The starting design was a 73-residue minibinder that sat with its second helix and its first strand against a prolyl oligopeptidase family serine peptidase from Flavobacterium. Every structure and binding outcome described here was computed, and none was measured.

Target sequence, possibly a single domain of the enzyme: LALQCKQDENWDIESIYQLIQKVQKENKIDSERIYVTGLSSGGWASWNLAFAHPDLFAANVPVAGFVDLIQLEHACEIANIPTRIFHGLLDDVVNVDYAITIYKELKKCNAKDVKLTIFDDANHDSWTRVYDNQAIYDWMFQQKKTNTNK

Starting binder sequence: MEEVVRELRRRLGPAADRYLKILRKLLDDEEIVRKWEASRNIEAIDDDEVDVEIRSRNVKMTVSKDRIAIVRR

The binder's strand paired with a target strand, with Asp51, Glu53 and Arg55 making backbone hydrogen bonds along the target's Leu116, Ile118 and Asp120. Beside it, the binder's Ile22, Leu26 and Val52 covered a hydrophobic patch formed by the target's Leu89, Ile100, Tyr103 and Leu116. Salt bridges joined binder Lys25 to target Asp97 and binder Asp51 to target Lys107.

Each variant carried a swap in the binder and was compared with the parent sequence, meaning the best design up to that point. Throughout, residues numbered up to 73 belong to the binder, and higher numbers to the target.

## Variant 1: Arg55Glu

Arg55Glu ranked about level with the parent sequence and was not kept. On the binder's strand, arginine had rested against the target's Thr117 and Phe119 while its backbone bonded to Ile118 and Asp120. Glutamate preserved all of this except the Thr117 contact. Elsewhere, Glu53 gained a salt bridge to the target's Lys115 and Val50 settled against the same lysine, while Asp47 lost its hydrogen bond there and Ile54 drew away from Ile118. With the strand pairing intact, these gains and losses may have cancelled.

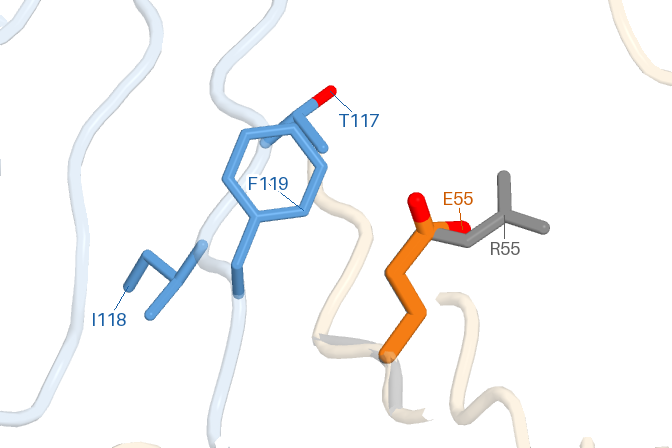
Arg55Glu is shown with the old side chain in gray, the new one in orange, and the target's Thr117, Ile118 and Phe119 in blue. Dashes in these pictures mark polar contacts in a single prediction; the text goes by what most predictions agree on, which may be fewer bonds.

## Variant 2: Leu26Asp

With Leu26Asp, the design was predicted to bind far worse. Leucine had reached from the second helix to the ring of the target's Tyr103, and the variant could no longer be placed reliably on the target. Aspartate is short and charged, so it probably gave up the hydrophobic contact while bringing a carboxylate into a spot poorly suited to one.

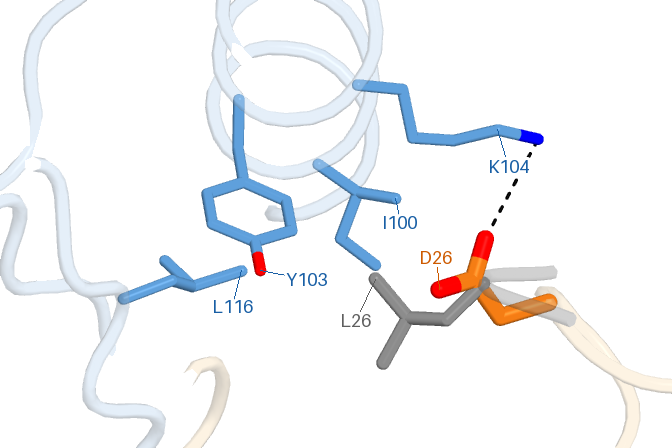
Leu26Asp is shown with the target's Ile100, Tyr103, Lys104 and Leu116.

## Variant 3: Val50Ala

Val50Ala left the ranking essentially unchanged, and the parent sequence stayed as it was. Valine in this loop only grazed the target's Lys115, as did alanine, although Asp47 lost its hydrogen bond to that lysine. The extra methyl groups of valine appeared to contribute little.

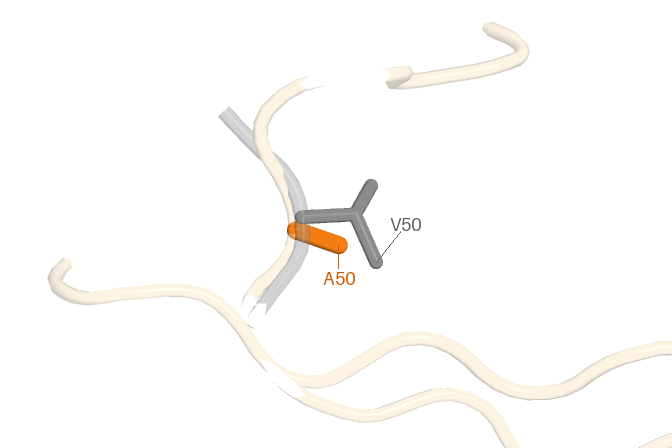
Val50Ala is shown with no target residue near enough to be drawn.

## Variant 4: Asp51Phe

Asp51Phe ranked far worse than the parent sequence. At the start of the binder's strand, aspartate had formed a salt bridge with the target's Lys107 and a backbone hydrogen bond with Leu116. No trustworthy bound arrangement emerged with phenylalanine. Its uncharged ring could not replace the salt bridge, which may have helped hold this end of the strand in place.

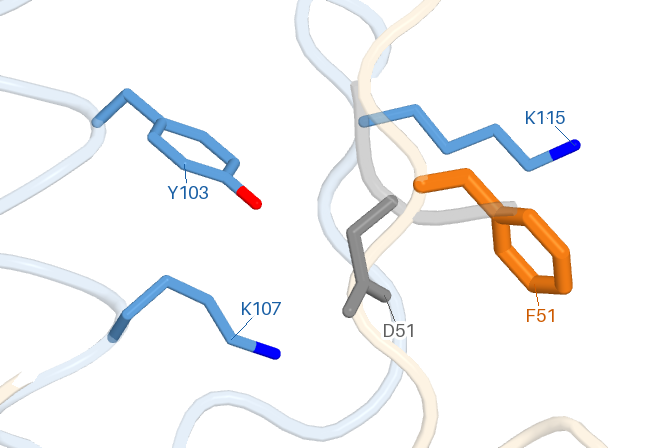
Asp51Phe appears beside the target's Tyr103, Lys107 and Lys115.

## Variant 5: Glu53Leu

The Glu53Leu variant was predicted to bind worse. Like glutamate, leucine lay against the target's Thr117 and made backbone hydrogen bonds from the middle of the strand to Leu116 and Ile118. The swap removed a negative charge, but the contacts were unchanged and did not explain the decline.

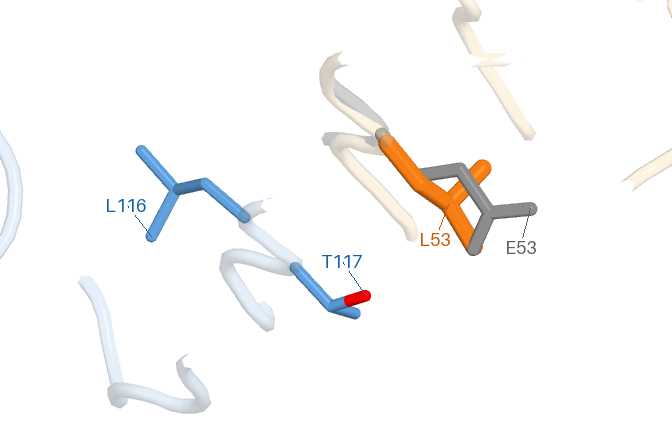
Glu53Leu is drawn with the target's Leu116 and Thr117.

## Variant 6: Arg18Trp

Arg18Trp gave a design that ranked worse. Arginine, on the second helix, had leaned on Leu89 in a target loop, and with tryptophan the binder's position became uncertain. A hydrophobic ring can suit a leucine neighbour, but here it may have been too bulky and rigid to stand in for arginine's flexible chain.

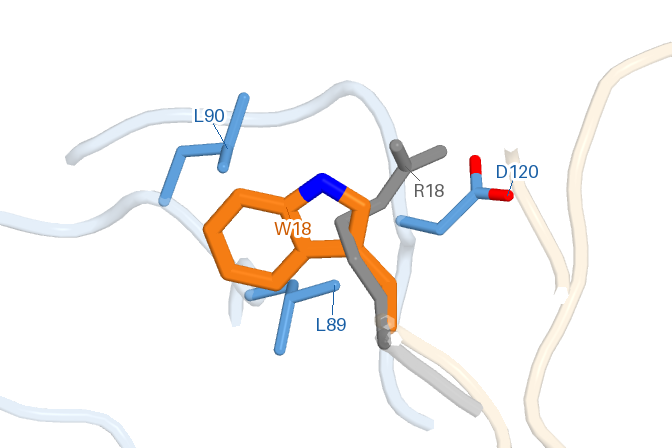
Arg18Trp is shown near the target's Leu89, Leu90 and Asp120.

## Variant 7: Leu26Glu

Leu26Glu was predicted to bind far worse than the parent sequence. Where leucine had touched the target's Tyr103, glutamate yielded no dependable model of the complex. It is a carbon longer than aspartate and fared similarly, which suggested that extra reach could not make up for placing a charge against this hydrophobic patch.

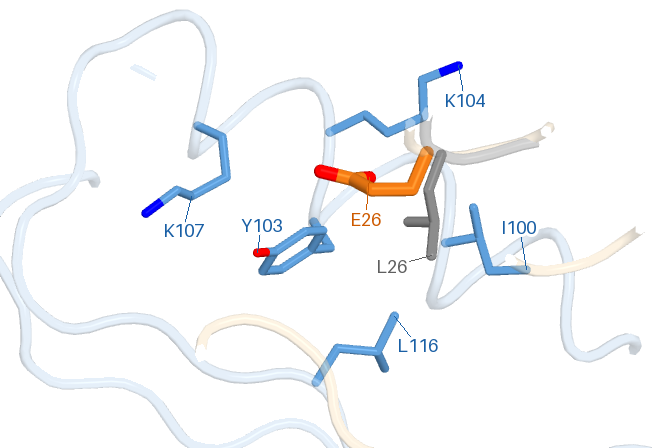
Leu26Glu appears among the target's Ile100, Tyr103, Lys104, Lys107 and Leu116.

## Variant 8: Lys25Thr

After Lys25Thr, the design ranked worse. This helix lysine had made a salt bridge with the target's Asp97, lain along Ile100 and shared a hydrogen bond involving backbone with Lys104. The variant's placement was too doubtful for its contacts to be read. Threonine lacks both the charge and the long aliphatic stem, and its branched side chain is less comfortable in a helix, so any of these could have contributed.

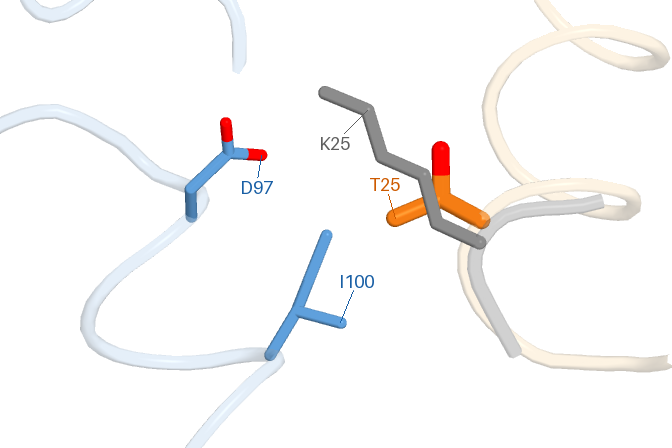
Lys25Thr is shown with the target's Asp97 and Ile100.

## Variant 9: Asp48Tyr

Asp48Tyr was predicted to bind worse. The aspartate sat in a binder loop and only brushed the target's Lys115, yet the tyrosine variant had no well-defined position on the target. So faint a contact explained little, though a longer-range attraction between the acidic loop and the lysine may have weakened.

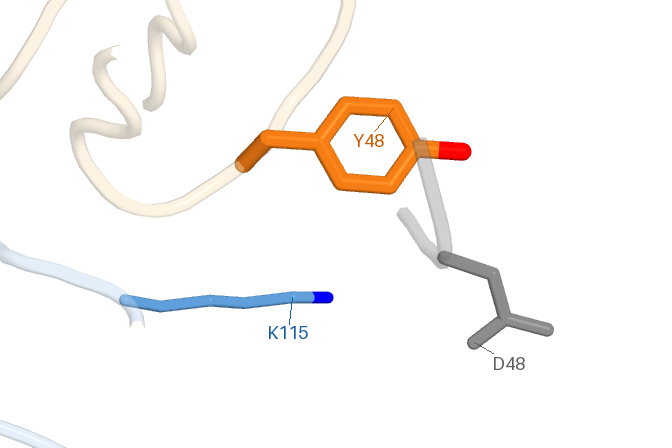
Asp48Tyr, laid onto the pose of the parent sequence, is shown with the target's Lys115.

## Variant 10: Tyr19Asn

Tyr19Asn ranked better and became the new parent sequence. On the second helix, tyrosine had both pressed against the target's Asp120 and hydrogen-bonded to it, and asparagine kept just the hydrogen bond. Neighbouring Arg18 now lay against Asp120 and bonded to its backbone, and Leu26 gained contact with Ile100, although Ile54 lost its contact with Ile118. The smaller polar side chain plausibly kept the useful interaction while making room for the helix to settle.

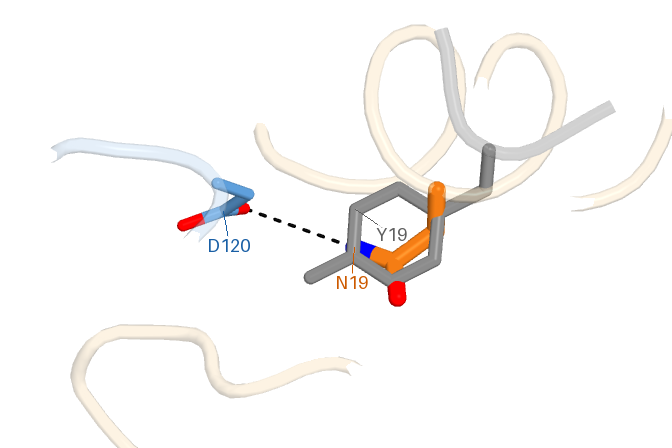
Tyr19Asn is drawn next to the target's Asp120.

## Variant 11: Glu53Arg

Made on the parent sequence carrying Asn19, Glu53Arg was predicted to bind far worse. Glutamate had paired through its backbone with the target's Leu116 and Ile118 and touched Thr117, whereas arginine left the binding mode unresolved. Reversing the charge may have introduced repulsion from the target's Lys115, which had come within reach of Glu53 in the Arg55Glu variant.

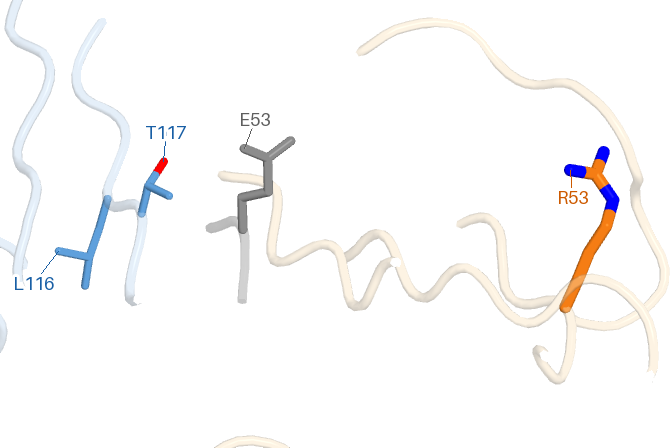
Glu53Arg, superimposed on the pose of the parent sequence, appears with the target's Leu116 and Thr117.

## Variant 12: Arg55Pro

Arg55Pro ranked far worse. Arginine had contacted the target's Thr117 and Phe119 and made backbone bonds to Ile118 and Asp120, but the proline variant found no convincing fit. Proline has no backbone amide hydrogen to donate, and its ring tends to distort a strand. Since glutamate had been tolerated here in the starting design, disrupted strand pairing was a likelier cause than the loss of arginine's charge.

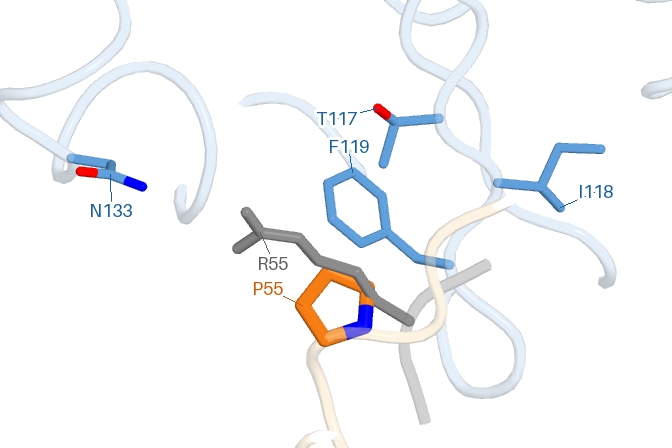
Arg55Pro is shown with the target's Thr117, Ile118, Phe119 and Asn133.

## Variant 13: Val50Asp

The design carrying Val50Asp was predicted to bind far worse. Valine had scarcely met the target in the starting design, and the aspartate variant could not be positioned with any certainty, so direct contacts offered no explanation. Given that alanine had been tolerated, one possibility was that another negative charge among the binder's Asp47, Asp48 and Asp51 unsettled the loop leading into the strand.

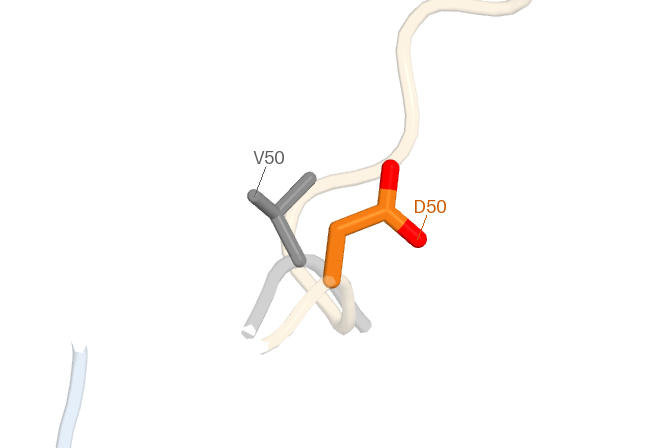
Val50Asp appears without target residues, as none lay close enough to draw.

## Variant 14: Glu53Met

Glu53Met ranked far worse than the parent sequence. Glutamate's strand pairing and its contact with the target's Thr117 gave way to a complex too uncertain to interpret. Methionine is similarly long and flexible but uncharged. Together with the leucine and arginine results, this pointed to a role for the carboxylate itself.

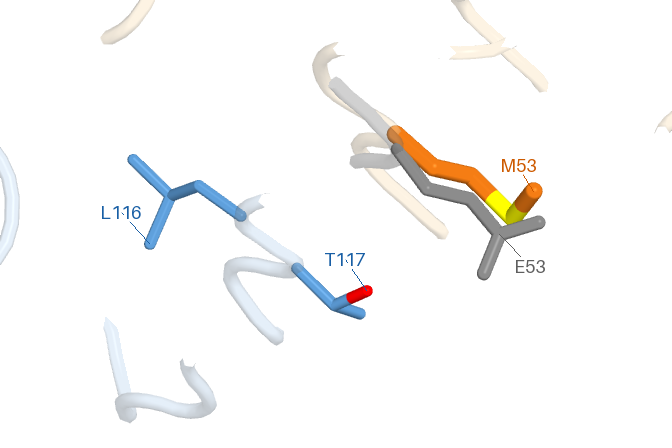
Glu53Met is shown beside the target's Leu116 and Thr117.

## Variant 15: Asp51Leu

With Asp51Leu, predicted binding was far worse. Aspartate had supplied the salt bridge to the target's Lys107 and a backbone bond to Leu116, and the leucine variant had no reliable placement. Leucine is nearer to aspartate in size than phenylalanine is, so the missing charge was a simpler explanation for both results than bulk.

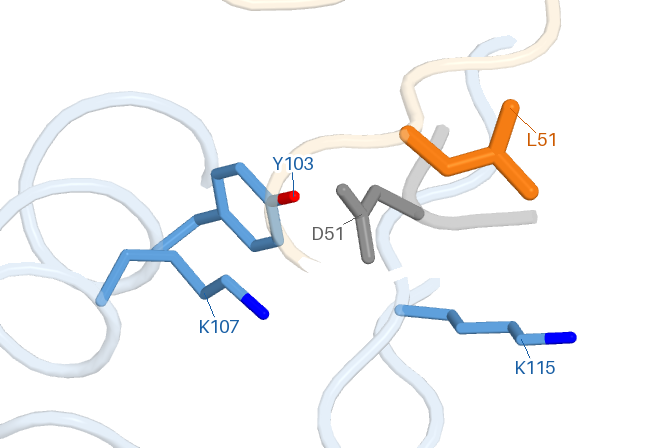
Asp51Leu is drawn with the target's Tyr103, Lys107 and Lys115.

## Variant 16: Leu26Tyr

Leu26Tyr ranked far worse. In the parent sequence, leucine nestled against the target's Ile100 and Tyr103, while with tyrosine the way the proteins met was unclear. The larger ring and its hydroxyl probably did not fit the space. Read alongside the acidic swaps, this suggested that the position was sensitive to shape as well as polarity.

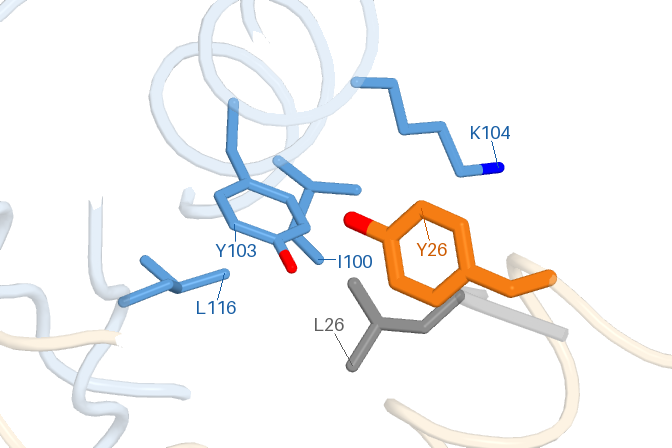
Leu26Tyr, laid onto the pose of the parent sequence, is shown with the target's Ile100, Tyr103, Lys104 and Leu116.

## Variant 17: Ser56Lys

The Ser56Lys variant was predicted to bind far worse. Serine, in the loop just after the strand, had hydrogen-bonded to the target's Asp120, and lysine produced no credible bound structure. Although lysine's charge complements aspartate, its long chain may have been unable to reproduce that close bond in a corner already occupied by the binder's Arg18 and Asn19.

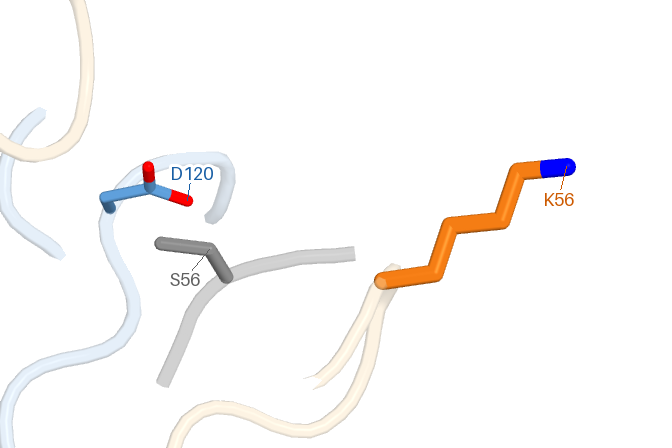
Ser56Lys, overlaid on the pose of the parent sequence, appears with the target's Asp120.

## Variant 18: Val52Trp

Val52Trp ranked far better and was carried forward with Asn19 as the new parent sequence. In the preceding parent sequence, this strand valine had touched only the target's Tyr103, whereas tryptophan spanned Tyr103 and Leu116. Leu26 also reached Leu116, and Glu53 gained a hydrogen bond to Thr117. Asp51 lost its backbone pairing with Leu116 but gained a backbone hydrogen bond to Tyr103. The broad indole ring likely filled hydrophobic space that valine had left open, with the surrounding contacts adjusting to it.

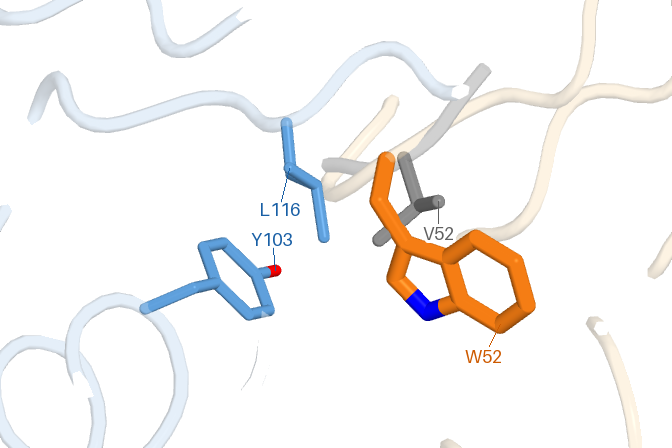
Val52Trp is shown with the target's Tyr103 and Leu116.

## Variant 19: Glu53Arg

On the parent sequence carrying Asn19 and Trp52, Glu53Arg was predicted to bind far worse and was not kept. Glutamate now hydrogen-bonded to the target's Thr117, besides resting against it and pairing with Leu116 and Ile118. With arginine, the binder again could not be placed dependably. The added packing next door apparently did not compensate for reversing this charge.

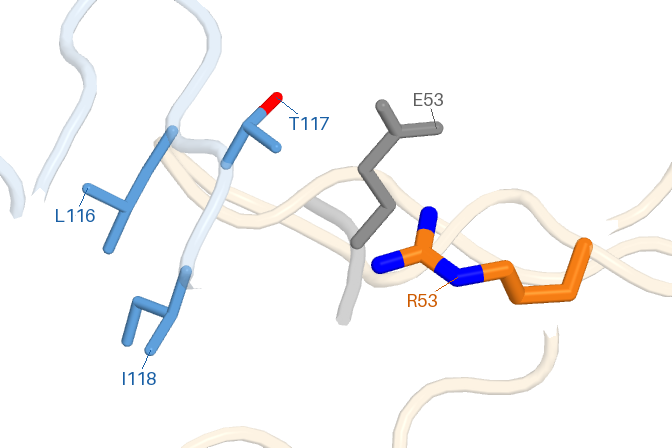
Glu53Arg, laid onto the pose of the parent sequence, is drawn with the target's Leu116, Thr117 and Ile118.

## The resulting design

The best design overall was Tyr19Asn + Val52Trp. It ranked far better than the starting design, and its interface was predicted with confidence.

Final binder sequence: MEEVVRELRRRLGPAADRNLKILRKLLDDEEIVRKWEASRNIEAIDDDEVDWEIRSRNVKMTVSKDRIAIVRR

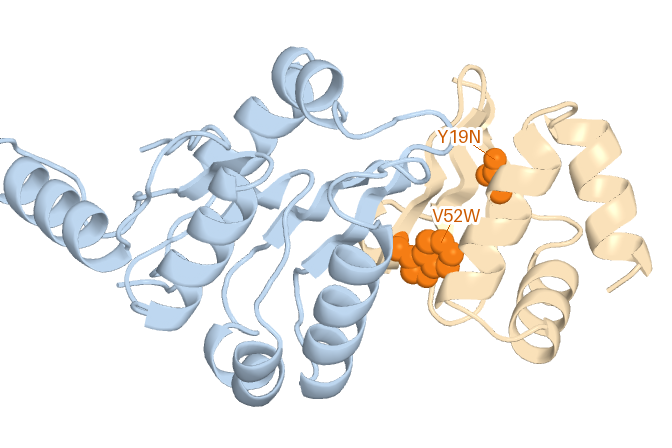
The whole final complex is shown with the target in pale blue, the binder in pale orange, and the side chains changed by Tyr19Asn + Val52Trp as orange spheres.

## What the predictions favored

The predictions favored a binder strand paired with the target's backbone from Leu116 to Asp120, beside a helix covering Leu89, Ile100 and Tyr103. The hydrophobic centre did best with a large aromatic side chain at binder position 52, against Tyr103 and Leu116, and a medium aliphatic one, leucine, at 26. Ile22 also contributed packing, though it was never varied.

Around that centre, the preferred binder residues were polar or charged: Asp51 for the target's Lys107, Glu53 beside Thr117, and Lys25 reaching across Ile100 to Asp97. Near the target's Asp120, the models favored small hydrogen-bonding side chains at 19 and 56, together with the long, flexible Arg18. Position 55 accepted either charge and seemed to matter chiefly through its backbone, while position 50 accepted valine or alanine.

The predictions argued against acidic residues or tyrosine at 26, hydrophobic replacements for the acids at 51 and 53, arginine at 53, and proline at 55 in the paired strand. They also disfavored tryptophan at 18, threonine at 25 and lysine at 56. Even the loop that hardly met the target was not free to vary, since tyrosine at 48 ranked worse and aspartate at 50 far worse.